# A nanobody interface with a bacterial DUF2283 protein

An exposed β-sheet poses a chemical problem for a binder. Charged and nonpolar side chains lie close together, so covering a hydrophobic patch can also strip water from charges that then need partners. The target here, a bacterial DUF2283 domain-containing protein, presents such a surface of strands and adjoining loops to a nanobody (VHH).

Target sequence: MRVRYDPEADALYIRFREGVIEETDEVSSGVMLDLDVDGNPVGLEILNASQKLGMPPLTVELEIPEIRKQQAL

Starting nanobody: QWQLVESGGGLVQAGGSLRLSCTASGFIISGASTGWYRQTAGNEREWVAFIRPGGRIFYADSVKGRFTISRDNAKNTVYLQMNSLKPEDTAVYYCAAYDIDEFAEFHWGQGTPVTVSS

Modelled complex:
């Protein structure tokens, strides 16, 4: 999973996985979900991100709870 | 590298129309997400409209129904037709482009000022 914020564009992009984007749904104004041919998410783009998500500092935390079949990385 | 040149800005009365153009060089415009931002004094740049490589179009709520983005691939140019202009549309308008598959940063034109008088 890769996250990019462009401060000049105020654009946040989250790439969940590698994949071919077949379709893009606008979930709400300036919030676009990129989908593959099966309708599974590939990425999420948020425009005007500081207004929608709050002002800096921008922090990303990944919390992976411990589960029986999966190890946290 | 990627270059974007805007034109078509000017002074117009409220309720009027204006068409902006952005010509790309150094890349094929249909291979990128391209569109328009605008900026007023003392504020951050605000997204206005984008067109995806596949032709899908997105607008900010503030301009839906009044602005139309289009692309002429033969001229490597993207347009913004602005109708029913309001004083709130007064800004410097920037052409912008990025390739979402490369996860690349945005590329910008020099900006073209638009003033809408009441």
């Amino acid at each position: 999973m890769r996250v990019r914020y462009d401060p000049e564009a105020d654009a946040l992009y989250i790439r969940f996985r590698e994949g071919v984007i077949e379709e893009t749904d606008e979930v709400s104004s300036g919030v676009m979900l990129d989908l593959d041919v099966d309708g599974n998410p590939v990425g999420l783009e948020i425009l005007n991100a500081s207004q929608k998500l709050g002002m800096p500092p921008l922090t990303v935390e990944l919390e992976i709870p411990e589960i029986r079949k999966q190890q946290a990385l | 590298q990627w270059q974007l040149v805007e034109s078509g800005g000017g002074l117009v009365q409220a309720g009027g129309s204006l068409r902006l153009s952005c010509t790309a060089s150094g890349f094929i415009i249909s291979g990128a997400s391209t569109g328009w931002y605008r900026q007023t004094a003392g504020n951050e740049r605000e997204w206005v409209a984008f067109i995806r490589p596949g032709g899908r179009i997105f607008y900010a709520d503030s301009v839906k129904g009044r602005f139309t983005i289009s692309r002429d691939n033969a001229k490597n140019t993207v347009y913004l037709q602005m109708n029913s202009l309001k004083p709130e549309d007064t800004a410097v308008y920037y052409c912008a482009a990025y390739d979402i598959d490369e996860f690349a940063e945005f590329h910008w034109g020099q900006g073209t000022p638009v003033t809408v008088s009441s």

All structures and binding changes described here are computational predictions, not experimental observations. Residues are numbered sequentially along each chain, without an antibody numbering scheme. Mutations are always in the binder, and each variant is built on and compared with the incumbent, the best design so far.

## CDR2 and CDR3 on the target's strands

G31L+F103L leaves predicted affinity about the same. In CDR3, F103 lies against target R2, V3, R4, Y13 and R15. The smaller leucine still covers R2 and Y13, and its backbone hydrogen-bonds to R4, perhaps offsetting the lost packing. CDR1 position 31 makes no lasting contact in either form. The starting design remains the incumbent.

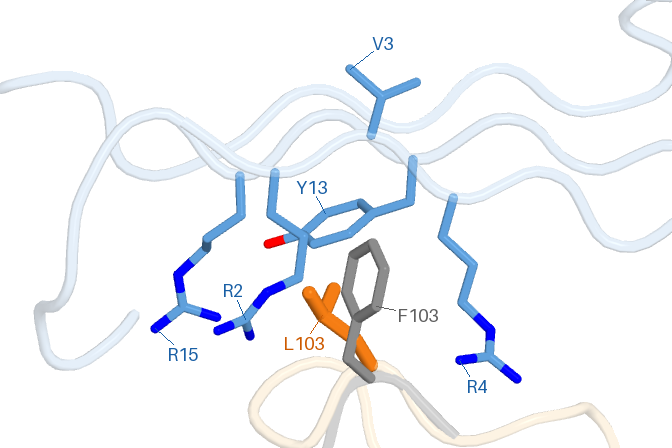
F103L is shown with the old side chain in gray, the new one in orange, and target R2, V3, R4, Y13 and R15 in blue. These views use one predicted model apiece and draw its polar contacts as dashes; some don't hold up in repeat predictions, and the text doesn't count them.

R56K+Y98R+F103L is predicted to strengthen binding. At CDR3 position 98, a hydrogen bond to target E45 becomes a salt bridge, while K56 in CDR2 keeps the bond to the target T24 backbone. L103 rests on target R2, R4 and Y13, and framework hydrogen bonds to target N48 and S50 disappear. Charge pairing at E45 is a plausible source of the gain, although Y98R is not tested alone. All three mutations are carried forward.

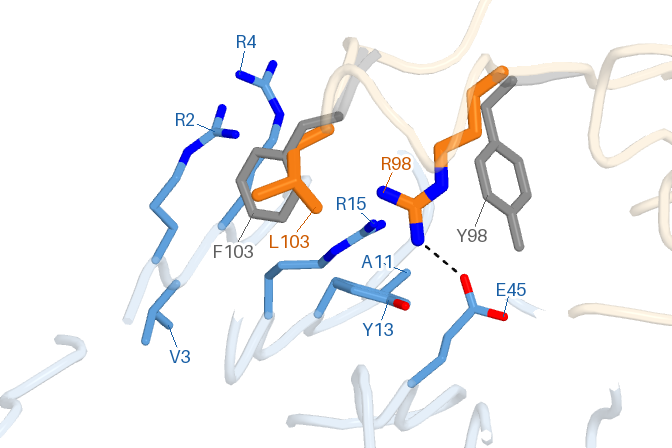
F103L and Y98R are shown with target R2, R4, Y13, R15 and E45.

R52S+F58E+Y59P is strongly disfavored by the calculation. In the incumbent's CDR2, R52 pairs with target D34 and E45, F58 covers target T24, E26 and M32, and Y59 only grazes E26. The variant cannot be placed reliably, so its contacts are unknown. Removing a cation and adding a carboxylate beside an acidic surface may be costly, and proline may distort the backbone.

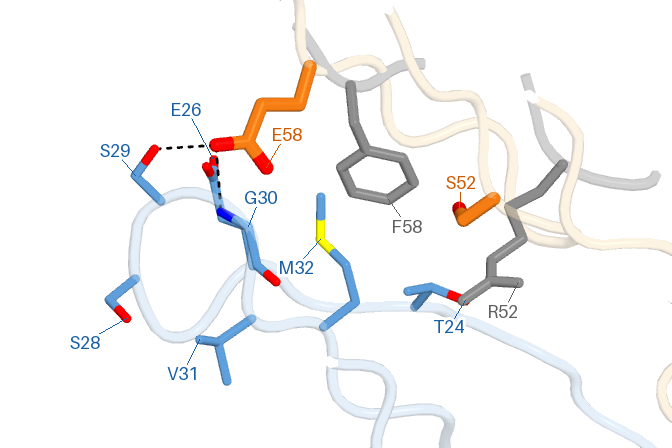
F58E and R52S are shown near target T24, E26, S29 and M32.

## CDR3 near target R15 and I21, and neighboring contacts

With D101E+A104S, predicted affinity rises. Binder D101 forms a salt bridge with target R15. E101 instead bonds to R15 through its backbone, lies against target I21 and hydrogen-bonds to that residue's backbone, suggesting that the extra methylene provides useful reach. Position 104 stays in marginal contact with target R4, and binder L103 loses its backbone bond to R4. This variant becomes the incumbent.

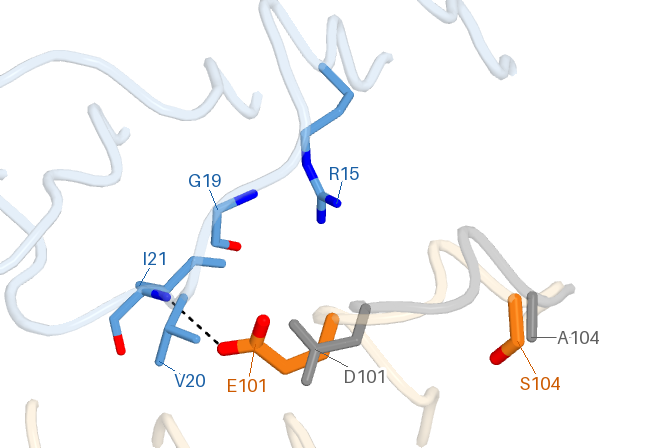
D101E and A104S are shown with target R15, G19, V20 and I21.

R52K+I100N+F106N is predicted to weaken binding greatly. K52 retains the salt bridge to target E45 but lacks arginine's links to target D34 and T24. N100 touches target Y13 but leaves I21 and R15. N106 hydrogen-bonds to target D6 without the ring's packing against D6, A9 and A11. Keeping the charge at 52 and adding polar groups apparently cannot replace these contacts.

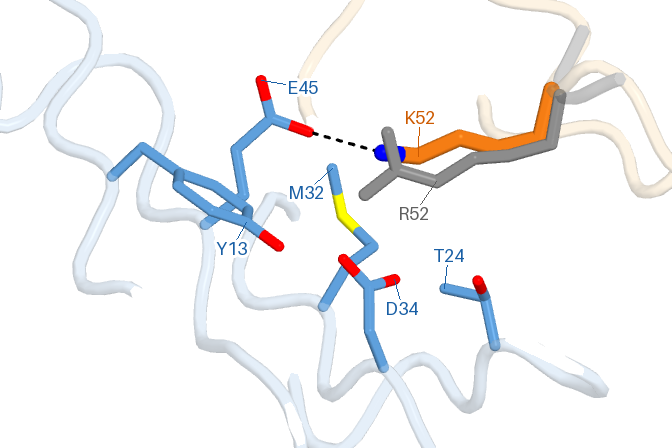
R52K is shown among target Y13, T24, M32, D34 and E45.

Predicted affinity falls with F58T+Y59F+I100K+E101R. T58 gives up target T24 but hydrogen-bonds to E26 and G30, and the F59 backbone bonds to target S29. In CDR3, K100 has no persistent contact and R101 only brushes target I21. The lost hold on target Y13, R15 and I21 probably outweighs the new CDR2 bonds.

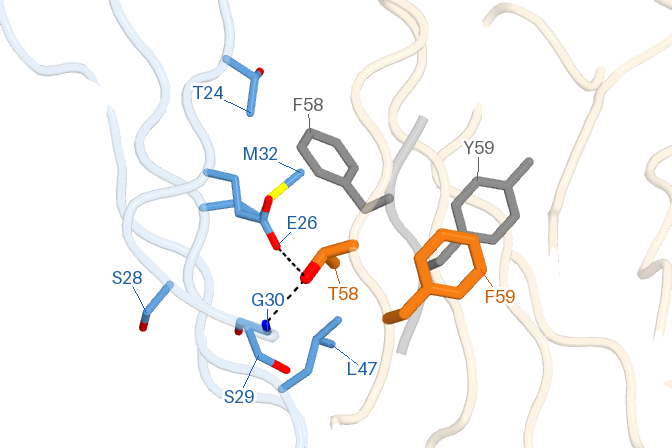
F58T and Y59F are shown with target T24, E26, S29, G30 and M32.

R98Y+S104E is predicted to diminish binding sharply. The restored tyrosine scarcely reaches target E45, so the salt bridge is gone, and binder E101 loses its backbone bond to target R15. E104, like serine, makes little contact with target R4. The result is consistent with a need for arginine at 98, although S104E may contribute.

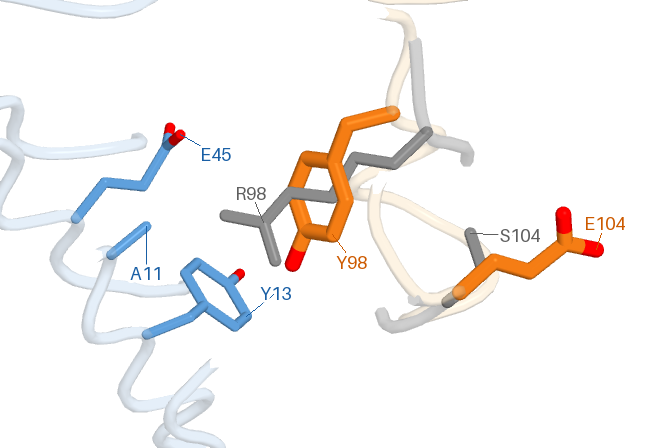
R98Y and S104E are shown with target A11, Y13 and E45.

## The surface from target E22 to E45

S33N+G54R+I57K+I100L is favored by the calculation. Where glycine made no steady contact, R54 in CDR2 lies along target E22 and forms a salt bridge with it. Binder K56 also gains a salt bridge, to target D25. L100 keeps the packing against target Y13 and I21 but not the backbone bond to R15. N33 in CDR1 just reaches target E45, and position 57 remains unengaged. Better pairing with the acidic strand is a likely explanation, and all four mutations enter the incumbent.

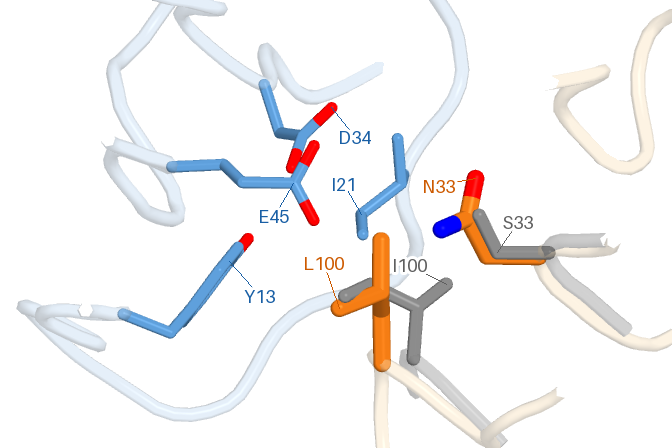
I100L and S33N are shown with target Y13, I21, D34 and E45.

For R98Y+E101D+S104P, predicted affinity falls steeply. P104 gains packing against target Y13 and a backbone bond to target R4. However, Y98 reduces the target E45 salt bridge to a hydrogen bond, D101 withdraws from target V20 and I21, and binder L100 loses its packing. The changes suggest a broader unseating of CDR3.

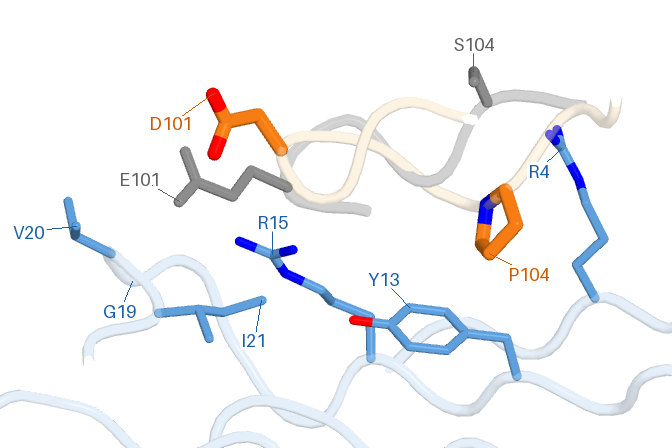
E101D and S104P are shown with target R4, Y13, R15, V20 and I21.

The calculation strongly disfavors R52F+E101D+L103R+F106Y. F52 touches target T24 but cannot form salt bridges with D34 and E45, and D101 has no lasting partner. R103 replaces leucine's packing with a positive charge close to target R2, which is probably repulsive. Y106 preserves the ring's contacts and adds hydrogen bonds to target D6 and E45, without rescuing the combination.

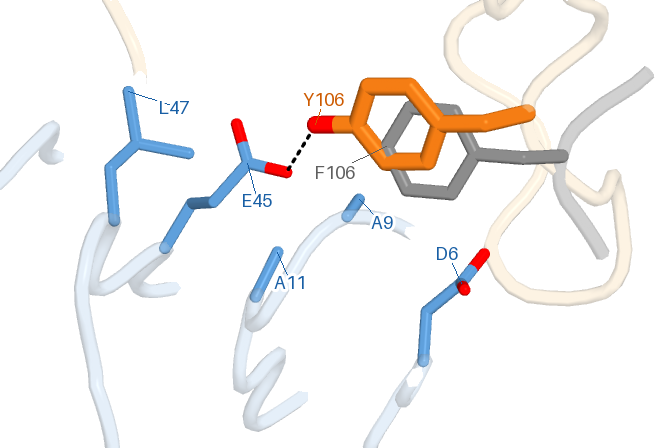
F106Y is shown with target D6, A9, A11, E45 and L47.

N33T+R98Y+E101D+E105P is predicted to weaken binding. Y98 meets target E45 through packing and a hydrogen bond but supplies no countercharge. D101 keeps the bond to the target I21 backbone while losing glutamate's packing and the link to target R15. Binder positions 33 and 105 are peripheral before and after, making 98 and 101 the likelier causes.

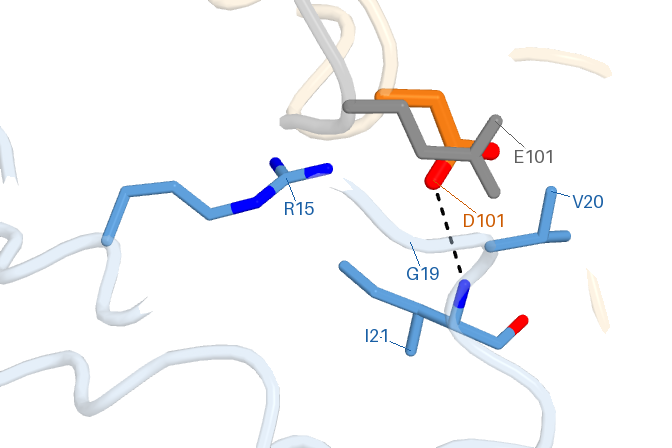
E101D is shown beside target R15, G19, V20 and I21.

F50N+R98K+L100F brings a large fall in predicted affinity. In CDR2, N50 only skims target E45 and L47, which phenylalanine covered. K98 fails to pair with target E45 despite its charge, suggesting that arginine's reach and shape matter. F100 lies against target Y13 and E45 but leaves I21, and neighboring binder E101 loses its bond to the I21 backbone.

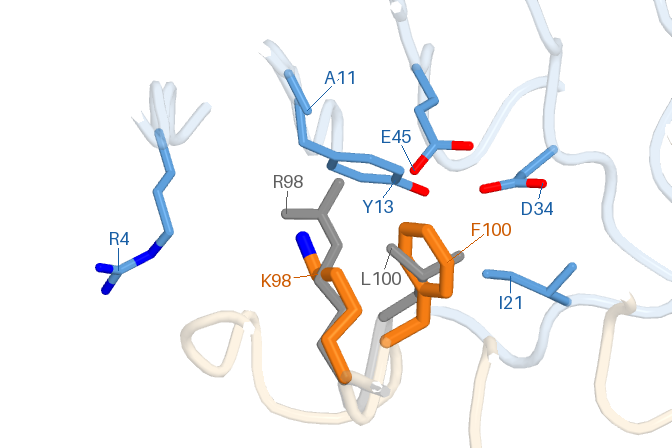
L100F and R98K are shown with target Y13, I21, D34 and E45.

## The acidic strand and the basic flank

K56R+K57T+R98Y+E102G is disfavored by the calculation. R56 holds the target T24 backbone but lacks lysine's salt bridges to target E23 and D25, and Y98 offers target E45 only a hydrogen bond. G102 loses a backbone bond to target R2, while position 57 stays out of contact. Weaker charge pairing plausibly explains the decline, even though binder E101 gains a salt bridge to target R15.

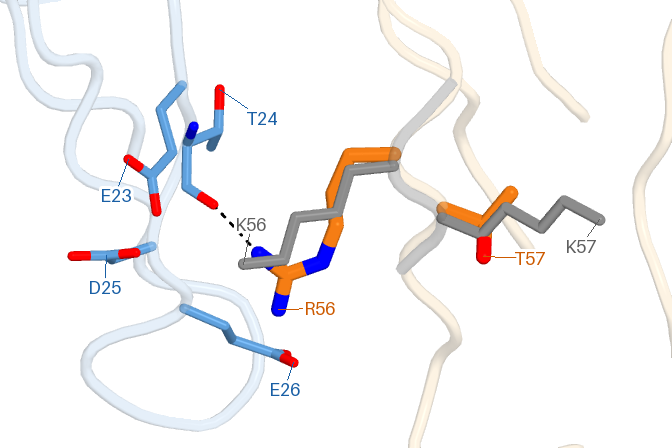
K56R and K57T are shown with target E23, T24, D25 and E26.

F58Y+L100Y+E101D+S104R is predicted to diminish binding greatly. Y58 retains the ring's packing and adds a bond to the target T24 backbone. Y100 engages target I21 but leaves Y13, D101 loses all of glutamate's steady contacts, and position 104 still only grazes target R4. The damage appears to lie mainly in CDR3.

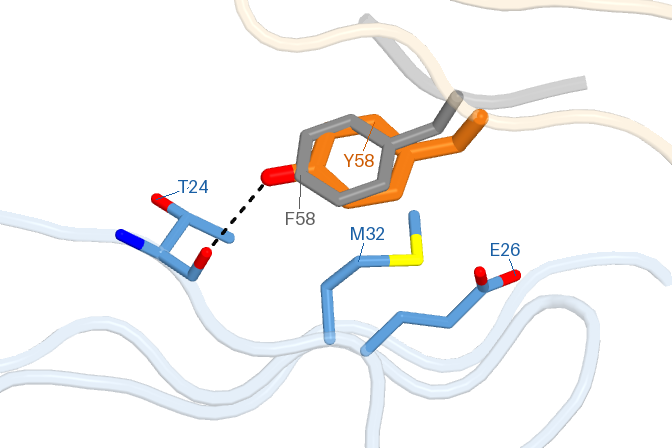
F58Y is shown against target T24, E26 and M32.

With G31D+R98Y+E101D+E105P, predicted affinity falls. D101 trades target V20 and I21 for a salt bridge to R15 and a backbone bond to R2. Y98 rests against target R4 and hydrogen-bonds to E45 in place of the salt bridge. These alternative contacts seem an inadequate exchange, and binder positions 31 and 105 contribute little direct contact either way.

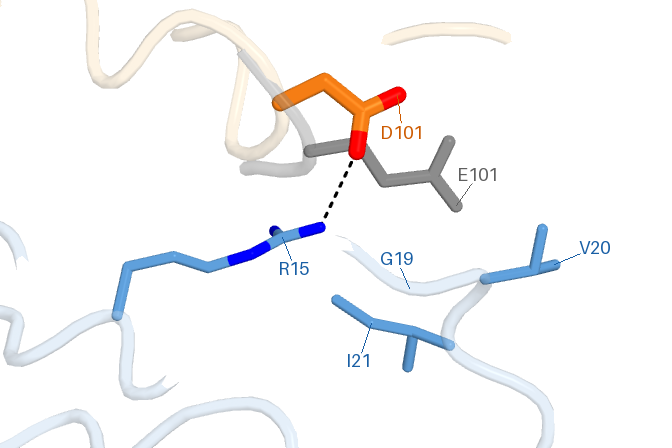
E101D is shown with target R15 and the G19, V20 and I21 loop.

F58S+L103D is predicted to weaken binding. S58 keeps contact with target M32 but uncovers T24 and E26, and binder K56 loses its salt bridge to target E23. D103 forms salt bridges with target R2 and R4 but gives up leucine's packing against Y13. The new ion pairs may not repay the lost nonpolar contact and the cost of desolvation.

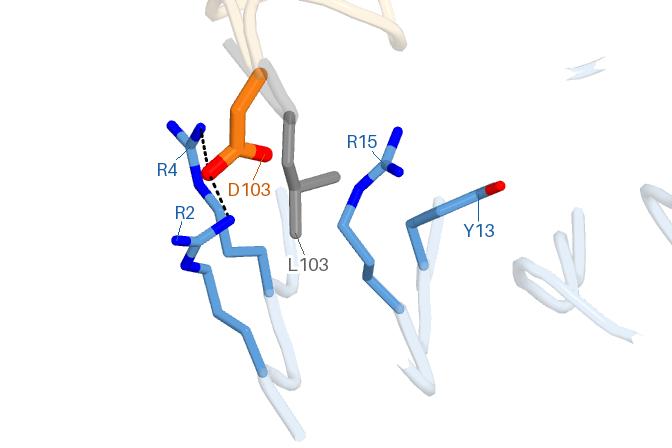
L103D is shown with target R2, R4, Y13 and R15.

Predicted affinity falls sharply for K56N+Y59K+R98V+E105K. N56 loses the salt bridges to target E23 and D25, and V98 no longer engages target E45. The new lysines at 59 and 105 make only glancing contacts, as their predecessors did. Positive charge thus seems useful mainly where it can meet a carboxylate directly.

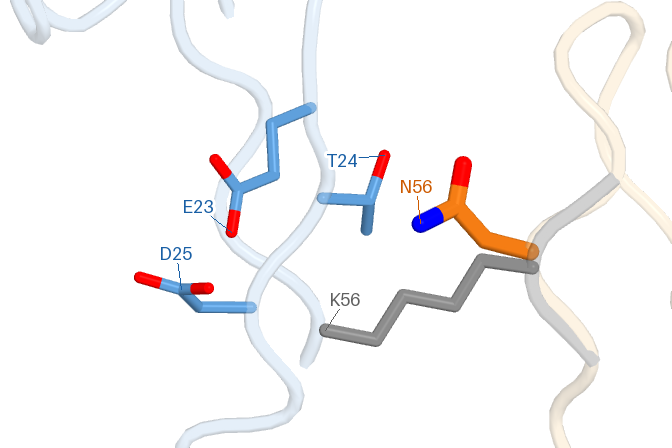
K56N is shown beside target E23, T24 and D25.

R54G+K57T+R98Y+E102D is heavily disfavored by the calculation. G54 abandons target E22, Y98 replaces the target E45 salt bridge with a hydrogen bond, and D102 loses the backbone bond to target R2. Position 57 again has no partner. Removing both arginines from their acidic partners probably accounts for much of the loss, and the incumbent stands.

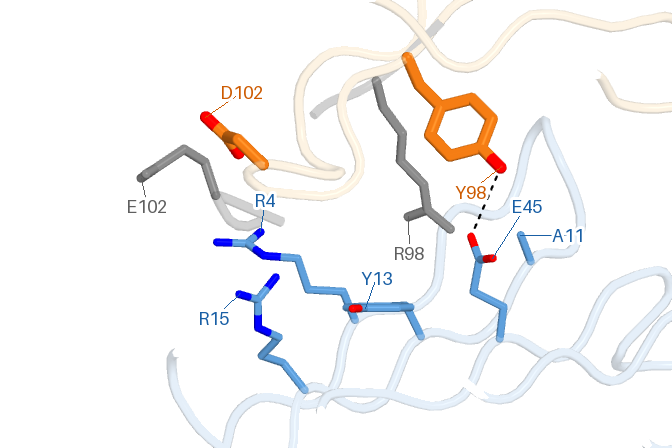
R98Y and E102D are shown with target R4, Y13, R15 and E45.

## The interface as a whole

The best design carries S33N+G54R+R56K+I57K+Y98R+I100L+D101E+F103L+A104S. It is predicted to bind far more strongly than the starting nanobody, and its interface is modelled with confidence.

Final nanobody: QWQLVESGGGLVQAGGSLRLSCTASGFIISGANTGWYRQTAGNEREWVAFIRPRGKKFYADSVKGRFTISRDNAKNTVYLQMNSLKPEDTAVYYCAARDLEELSEFHWGQGTPVTVSS

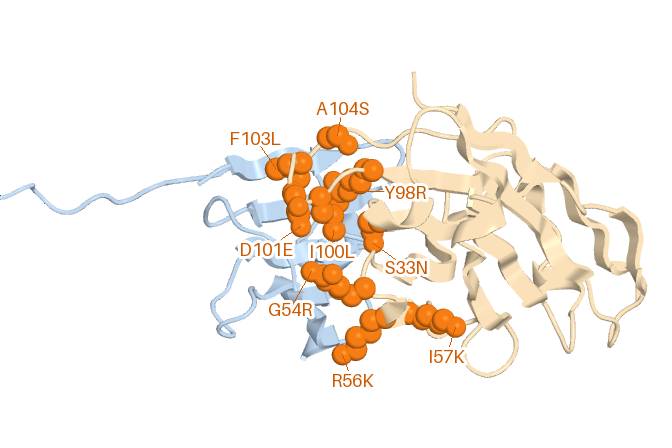
The final complex is shown with the target in pale blue, the binder in pale orange, and side chains that differ from the start as orange spheres.

Because every variant combines mutations, preferences at single positions are inferences. The predictions chiefly favor binder cations placed directly against the target's carboxylates: R52 at D34 and E45, R98 at E45, R54 at E22, and K56 at E23 and D25. Every variant that removes R98 is disfavored. Side-chain identity also appears to matter, since lysine at 52 or 98 and arginine at 56 lose salt bridges in the models.

Around these charges, the predictions favor nonpolar packing. Binder W47, F50 and F58 cover the region around target M32 and L47, while binder Y37, F106 and W108 surround target A9. In CDR3, a medium-sized aliphatic residue at 100 suits target Y13 and I21, glutamate at 101 reaches target V20 and I21, and either leucine or phenylalanine serves at 103. Binder positions 31, 33, 57 and 104 carry little of the interface.

The predictions argue against shortening E101, putting charged residues at 100 or 103, and replacing the rings at 50, 58 or 106 with small polar groups. They favor preserving the packing and the well-placed cations together over trading either for new polar contacts elsewhere.